Interviewer: What surface does this binder cover?

Designer: Mostly strands of the periplasmic divalent cation tolerance protein from Pseudomonadota, where aromatic and aliphatic side chains lie beside several acidic ones. The binder, a nanobody, also reaches nearby loops and part of a helix. Every structure and outcome here is computed, not measured.

Interviewer: The target sequence is: MHSQYIQLQVTVNDRKLAEQLIRALLQKRLIACGQCLPKMDSYYQWQGKIAIDEEYLLLLKTRRQHYQAAEQMIIKHHPYETPEIIATDIAVGHKAYLTWIQDET

The starting nanobody, our current lead, is: QVQLVESGGGLVQAEGSLRLSCLVSGDIFDGGAVGWYRQAPGKQREFVARISLRGGNLYADSVRGRFTISKDNSKKTLYLQMGSLQPEDTAVYYCRLKYLDVYWGQGTQVTVSS

The predicted pose of the binder on its target:
């Protein structure tokens, strides 16, 4: 049985896009909270080589029922052919905070 | 060991075009994060454009639609095609490569006269 609450993890390579995505998701109430972490180095396999890019990690709090709609919105605006969009269950959390996620989504 | 050499700068009239090149010595060009920055006199160095291997090259808002970044891995060269140039594009343009460390070229001057 999966948690009702999830955190999405999304990477983007443009800080303006990160802010636009978070704002759009909040306006549609597809997430309750979004954080854009500072610029980071991403290392990844690319055509048989190790490549590097500078990216931003987004942490987005929402309910499981919103995953598909949130994913579709992210894909629509994301410049990558295969963007990183994954979700993890929030196994436990402060009850008032989780209730707030439910109320705001 | 890693050197970046920019070329293609010069004096051009407003609405003109220039193509900048950055030749990279070393094996890290193909996978490295490569882009262009610029610095006008008395201002901070600012982002211009960056290659995105996974899709959607990045541009500063001030140059979007006028500049095109590209690279040729076989020639180990990064390019910046600059069109519809305006006096505010006047700056020293720098090639940047990131792979573990950050490497900068010495820069090439672009001057756009009115």
């Amino acid at each position: 049985m999966h948690s009702q609450y999830i955190q999405l993890q999304v990477t983007v390579n443009d800080r303006k896009l990160a802010e636009q995505l978070i704002r759009a998701l909040l306006q549609k109430r597809l997430i309750a909270c979004g954080q854009c972490l500072p610029k980071m180095d991403s290392y990844y396999q690319w055509q048989g080589k190790i490549a590097i890019d500078e990216e931003y990690l987004l942490l987005l709090k929402t309910r499981r029922q919103h995953y598909q709609a949130a994913e579709q919105m992210i894909i629509k605006h994301h410049p990558y052919e295969t963007p990183e969009i994954i979700a993890t269950d929030i196994a436990v959390g402060h009850k008032a905070y989780l209730t707030w996620i439910q109320d705001e989504t | 060991q890693v050197q970046l050499v920019e070329s293609g700068g010069g004096l051009v009239q407003a609405e003109g075009s220039l193509r900048l090149s950055c030749l990279v010595s070393g094996d890290i060009f193909d996978g490295g994060a490569v882009g262009w920055y610029r610095q006008a006199p008395g201002k901070q160095r600012e982002f211009v454009a960056r290659i995105s291997l996974r899709g959607g090259n990045l541009y500063a808002d001030s140059v979007r639609g006028r500049f095109t970044i590209s690279k040729d891995n076989s020639k180990k060269t990064l390019y910046l095609q600059m069109g519809s140039l305006q006096p505010e594009d006047t700056a020293v343009y720098y090639c940047r490569l990131k792979y573990l460390d950050v490497y900068w070229g010495q820069g090439t001057q672009v001057t756009v006269s009115s």

Numbering runs sequentially along each chain, without an antibody scheme, and changes are always to the binder. How does Asp30→Asn/Arg54→Asn/Arg96→Tyr affect binding?

Designer: Asp30 in CDR1, Arg54 in CDR2 and Arg96 in CDR3 form salt bridges with target Lys49, Glu55 and Glu54, respectively. This variant erodes predicted binding severely. No reliable pose emerges. Losing three charge pairs is a plausible cause, but I can't single one out.

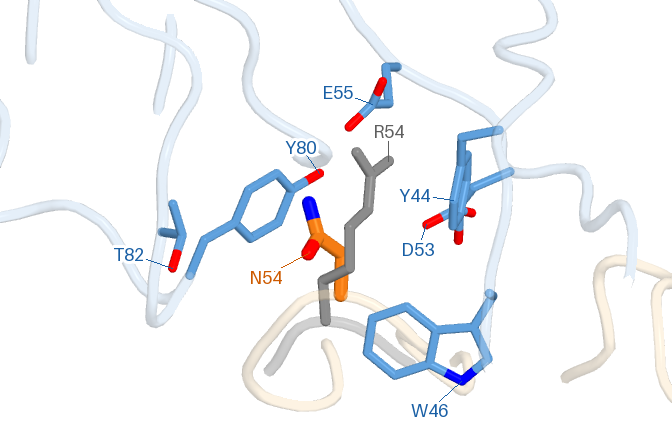
Arg54→Asn, with the old side chain gray, the new one orange, and target residues including Tyr44, Trp46 and Glu55 blue. Each close-up shows one of several predicted models, with close polar atoms joined by dashes; only those that persist from model to model count as bonds in the text.

Interviewer: Should I prioritize Arg54→Tyr/Leu58→Phe/Lys98→Leu?

Designer: Besides its salt bridge, Arg54 rests against target Tyr44, Trp46 and Tyr80. Leu58 touches target Asn13 and Asp14, and Lys98 pairs with target Asp41. Deprioritize it; predicted binding falls sharply. The binder's placement is uncertain, perhaps because two positive charges facing an acidic surface are gone.

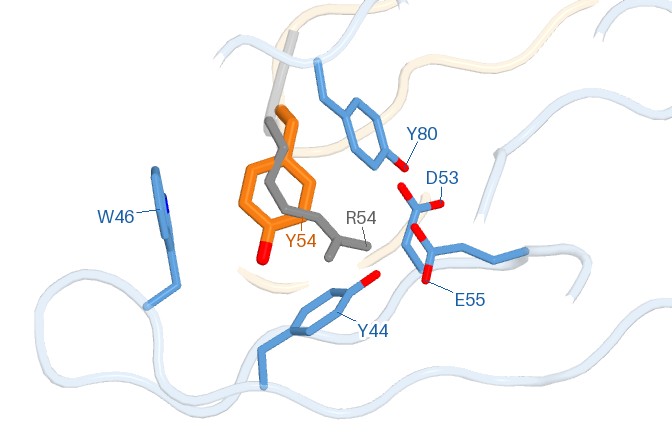
Arg54→Tyr beside target Tyr44, Trp46, Glu55 and Tyr80.

Interviewer: Is binding impaired by Leu58→Val?

Designer: That CDR2 leucine lies against the target loop carrying Asn13 and Asp14. No, predicted binding is preserved. Valine reaches both residues, so leucine's extra length seems dispensable. A tie leaves the current lead in place.

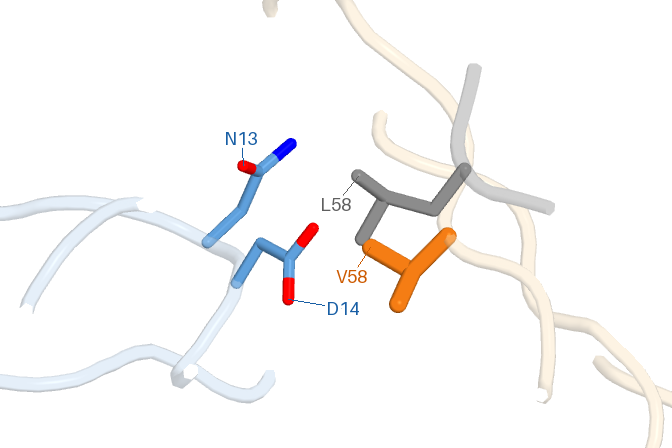
Leu58→Val with target Asn13 and Asp14.

Interviewer: Would you expect Gly32→Ser/Leu53→Pro/Lys98→Ser to loosen the binder's hold?

Designer: Gly32 grazes target Ile52, Leu53 leans on target Trp46, and Lys98 meets target Asp41 and Ile52. Yes, the modelled hold loosens greatly, with no dependable pose. Proline may distort CDR2, and serine cannot replace lysine's charge, but those effects aren't separated.

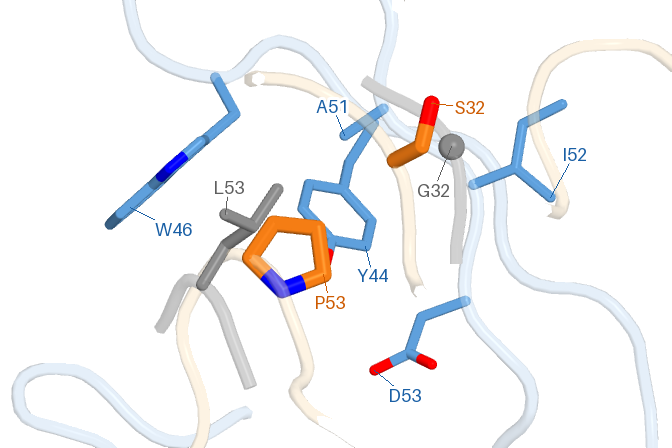
Leu53→Pro and Gly32→Ser near target Trp46, Ala51 and Ile52.

Interviewer: Briefly, what does Leu53→Asp do?

Designer: It replaces the CDR2 leucine resting on target Trp46, and leaves predicted binding about as is. Aspartate touches target Tyr44, Trp46 and Ala51 and pairs with target Lys49. Elsewhere, hydrogen bonds to target Asn13 and Glu81 disappear, so gains and losses may cancel.

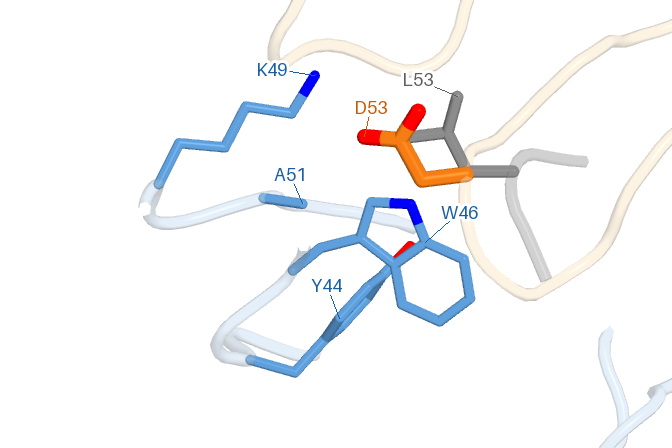
Leu53→Asp among target Tyr44, Trp46, Lys49 and Ala51.

Interviewer: Is Gly55→Leu one to prioritize?

Designer: Gly55 in CDR2 only brushes target Asn13, Pro79 and Tyr80. No, predicted binding falls. Leucine reaches target Val12, Asn13 and Glu55, but binder Arg54 loses its contact with target Tyr80 and its backbone hydrogen bond to target Glu81. The added bulk probably shifts its neighbor.

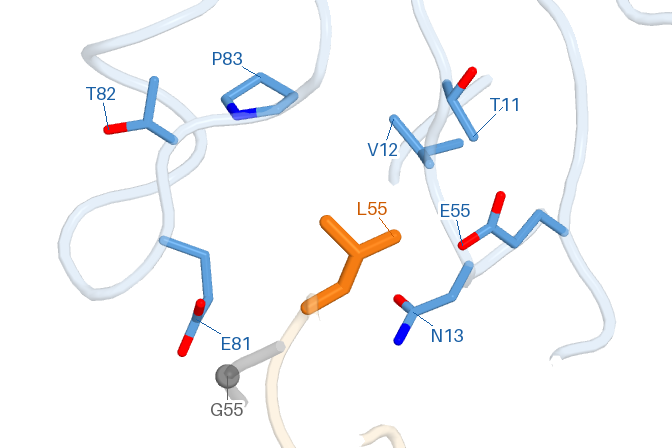
Gly55→Leu near target Val12, Asn13, Glu55 and Glu81.

Interviewer: Does Asp30→Asn/Leu53→Met/Tyr99→Val impair binding?

Designer: Asp30 pairs with target Lys49, and Leu53 touches target Trp46. Tyr99 in CDR3 lies against target Ile52 and hydrogen-bonds to the backbone of target Ile50. Yes, computed binding is impaired. Methionine keeps the tryptophan contact, but the salt bridge and hydrogen bond vanish, and binder Leu100 leaves target Tyr43. I suspect those losses.

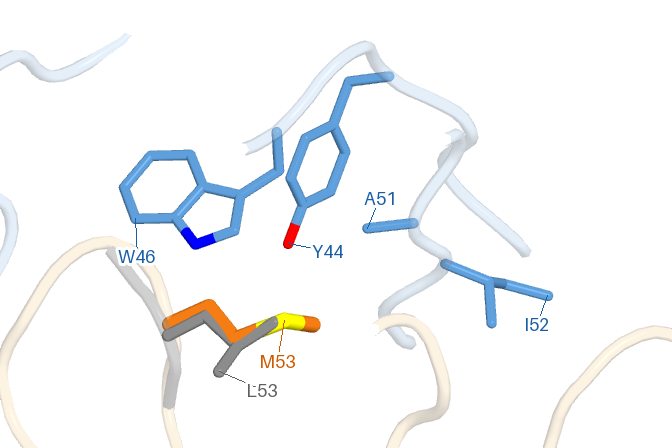
Leu53→Met with target Tyr44, Trp46, Ala51 and Ile52.

Interviewer: Would Leu53→Phe/Lys98→Gly/Tyr99→Phe loosen the hold?

Designer: Leu53 meets target Trp46, while the two CDR3 residues engage target Asp41, Ile50 and Ile52. Yes, the predicted hold is far weaker. There is no trustworthy pose to inspect, though removing both lysine's charge and tyrosine's hydroxyl could leave CDR3 poorly anchored.

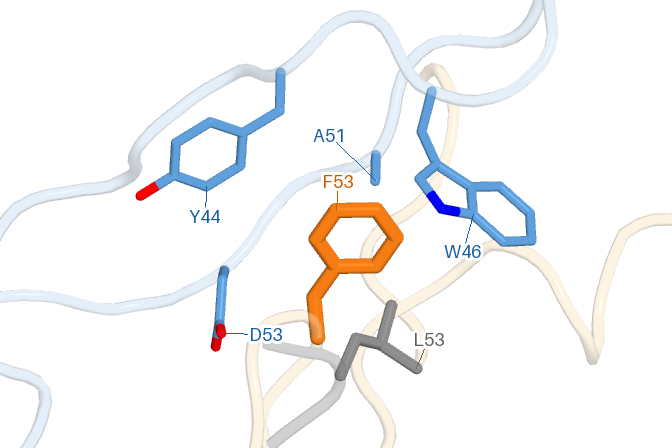
Leu53→Phe beside target Tyr44, Trp46 and Ala51.

Interviewer: How does Arg54→Trp alter binding?

Designer: The arginine lies among target Tyr44, Trp46 and Tyr80 while pairing with target Glu55. The change erodes predicted binding. Tryptophan keeps those aromatic neighbors and hydrogen-bonds to target Tyr44, but forms no salt bridge. That suggests filling this site isn't enough without the positive charge.

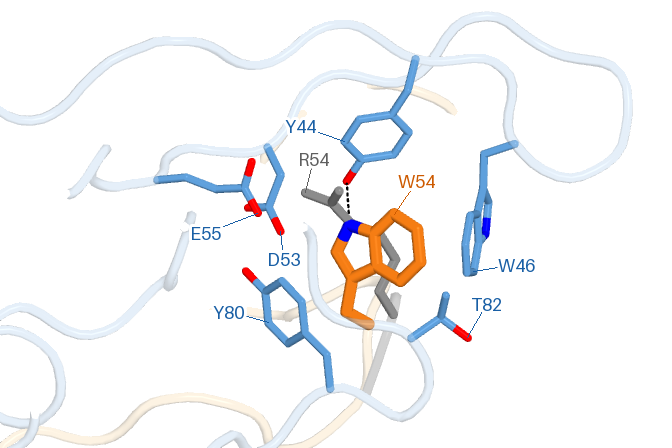
Arg54→Trp among target Tyr44, Trp46, Glu55 and Tyr80.

Interviewer: Should Asp30→Glu/Lys98→Arg/Leu100→Ser be high on my list?

Designer: The original residues meet target Lys49, Asp41 and Tyr43, respectively. There's no particular reason; predicted binding is essentially unchanged. Arginine preserves the bridge to target Asp41, glutamate touches target Lys49 without a bridge, and serine finds no lasting partner. Leucine may contribute little at position 100.

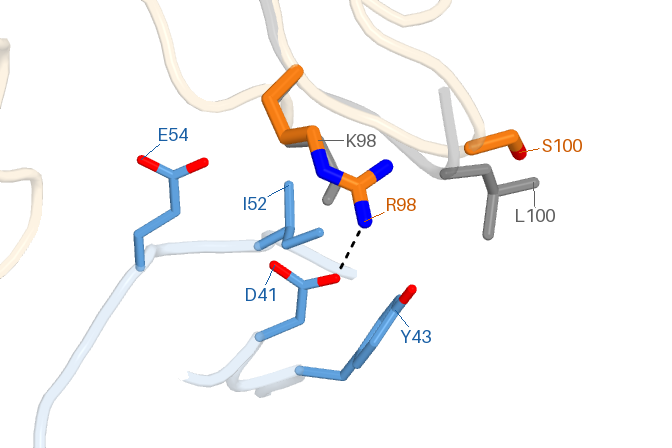
Lys98→Arg and Leu100→Ser with target Asp41, Tyr43, Ile52 and Glu54.

Interviewer: Is binding impaired by Leu53→Met alone?

Designer: Again, the leucine's partner is target Trp46. No, modelled binding is preserved. Methionine, similarly hydrophobic, makes the same contact. This points toward Asp30→Asn or Tyr99→Val as the trouble in the earlier variant containing it. The starting design is still the current lead.

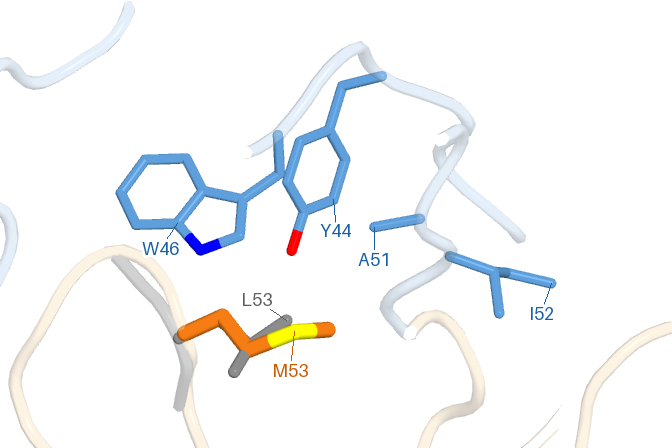
Leu53→Met near target Trp46, Ala51 and Ile52.

Interviewer: Do you expect Gly31→Val/Leu58→Val/Leu100→Phe to loosen the hold?

Designer: Gly31 in CDR1 makes a backbone hydrogen bond with target Ile52, Leu58 touches target Asn13 and Asp14, and Leu100 in CDR3 meets target Tyr43. No, the predicted hold tightens, and this becomes the current lead, with all three changes carried forward.

Val31 keeps the backbone bond and adds contact with target Lys49 and Ala51. Phe100 spreads across target Tyr43, Ile50 and Ile52. Since Leu58→Val alone is neutral, the gain probably comes from covering more nonpolar surface at position 31, position 100 or both.

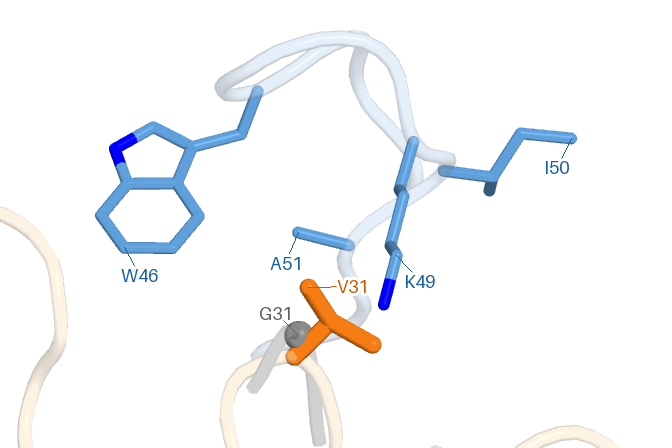
Gly31→Val beside target Trp46, Lys49, Ile50 and Ala51.

Interviewer: What does Gly56→Val do to that lead?

Designer: Gly56 in CDR2 hydrogen-bonds through its backbone to target Asn13. The change erodes predicted binding. Valine keeps that bond and touches target Pro79, but binder Leu53 and Gly55 lose backbone bonds to target Asp53 and Asn13. The loop may need glycine's flexibility.

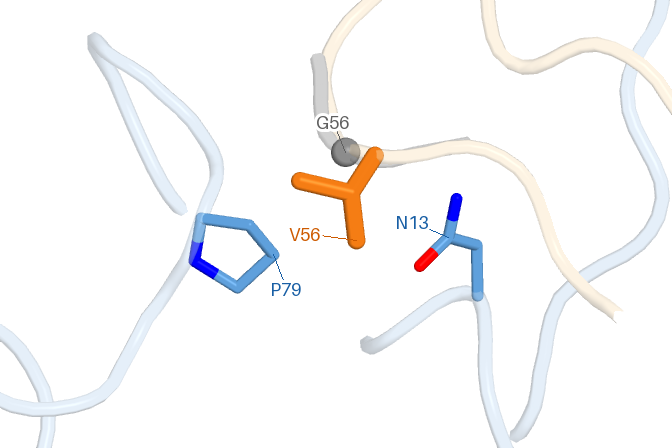
Gly56→Val with target Asn13 and Pro79.

Interviewer: Should I prioritize Tyr99→Asn?

Designer: The tyrosine bonds to the backbone of target Ile50 and covers target Ile52. No, deprioritize it; predicted binding falls. Asparagine only skims target Ile52. Although it can form hydrogen bonds, it is probably too short to make this one, and it has no ring to pack with.

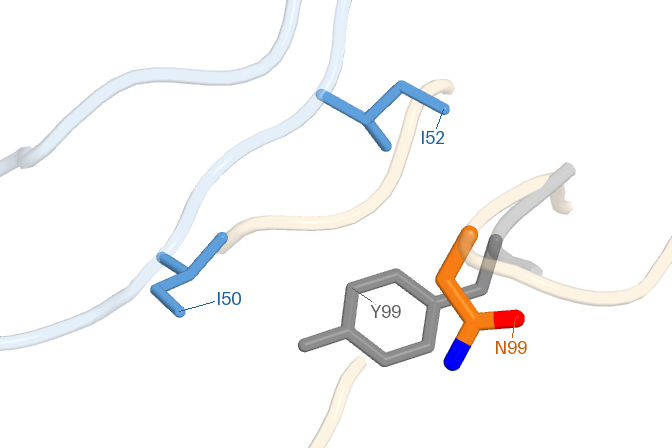
Tyr99→Asn beside target Ile50 and Ile52.

Interviewer: Does Val31→Gly/Lys98→Leu/Phe100→Leu impair binding?

Designer: Val31 touches target Lys49 and Ala51, Lys98 pairs with target Asp41, and Phe100 covers target Tyr43, Ile50 and Ile52. Yes, predicted binding is impaired. The two reversions give up the added packing, while Leu98 trades a salt bridge for contact with target Ile52. Either loss could matter.

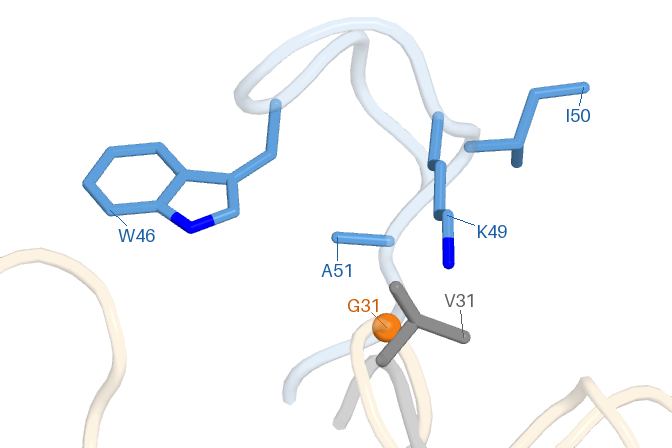
Val31→Gly near target Trp46, Lys49, Ile50 and Ala51.

Interviewer: Would Arg54→Asn by itself loosen the hold?

Designer: In the current lead, this arginine touches target Tyr44 and Tyr80 and pairs with target Glu55. Yes, the modelled hold loosens. Asparagine hydrogen-bonds to target Tyr44 and still meets target Tyr80. As with tryptophan, a new hydrogen bond apparently cannot make up for the missing charge pair.

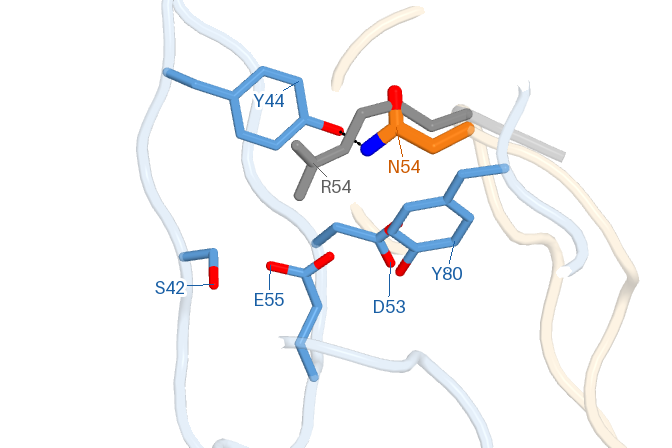
Arg54→Asn with target Tyr44, Glu55 and Tyr80.

Interviewer: How does Ser52→Gly/Gly56→His/Tyr99→Ile affect binding?

Designer: Ser52 and Gly56 both hydrogen-bond to target Asn13, and Tyr99 engages target Ile50 and Ile52. It erodes predicted binding heavily. Histidine keeps the backbone bond and reaches target Pro79, but Gly52 and Ile99 make only glancing contact, and binder Phe100 slips off target Ile50. Weakening CDR2 and CDR3 together may explain the size of the drop.

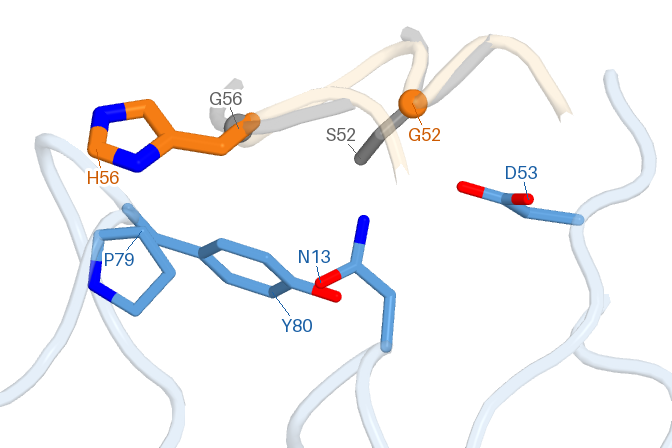
Gly56→His and Ser52→Gly near target Asn13, Asp53, Pro79 and Tyr80.

Interviewer: Should I prioritize Ala33→Leu?

Designer: In the current lead, this CDR1 alanine scarcely reaches target Ile52 and Asp53. Yes, prioritize it; predicted binding rises, making it the current lead. Leucine lies against target Asp53 and Glu54, probably filling spare room. Binder Lys98 also gains a bridge to target Glu54, while binder Arg50 switches from that residue to target Asp53 and moves away from the like charge of target Lys39. Better charge pairing may therefore contribute.

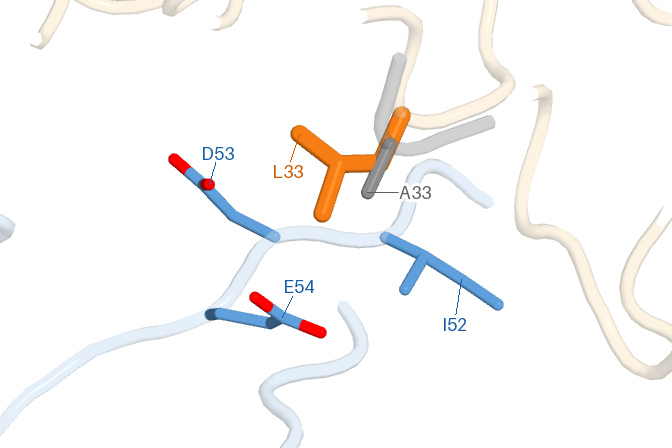
Ala33→Leu beside target Ile52, Asp53 and Glu54.

Interviewer: Which design comes out best overall?

Designer: The one carrying Gly31→Val/Ala33→Leu/Leu58→Val/Leu100→Phe. It is predicted to bind far better than the start, with moderate confidence in the modelled interface.

Its sequence is: QVQLVESGGGLVQAEGSLRLSCLVSGDIFDVGLVGWYRQAPGKQREFVARISLRGGNVYADSVRGRFTISKDNSKKTLYLQMGSLQPEDTAVYYCRLKYFDVYWGQGTQVTVSS

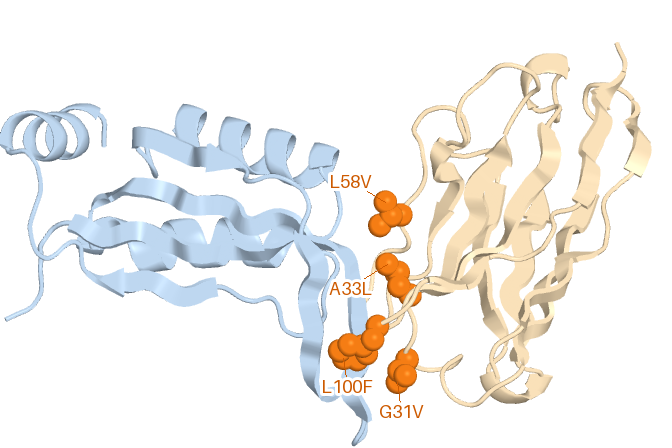
The final complex, with the target pale blue, the binder pale orange, and side chains that differ from the start as orange spheres.

Interviewer: So what does this target want from a binder?

Designer: The predictions favor positive side chains facing its acidic strands: binder Arg50, Arg54, Arg96 and Lys98 opposite target Asp53, Glu55, Glu54 and Asp41. The case is clearest at binder position 54, where arginine combines a salt bridge with packing against aromatic rings. At position 98, arginine also appears acceptable.

They also favor hydrophobic coverage along the strands, with binder Leu33 and the combination of Val31 and Phe100. Position 99 suits tyrosine, which both packs and reaches the target backbone. Binder positions 53 and 58 are more forgiving, accepting aspartate or methionine at the former and valine at the latter.

They disfavor removing the charge at binder position 54, shortening Tyr99, or stripping several salt bridges at once. They also argue for keeping binder Gly55 and Gly56, where larger side chains gain contacts of their own but appear to cost the rest of CDR2 more.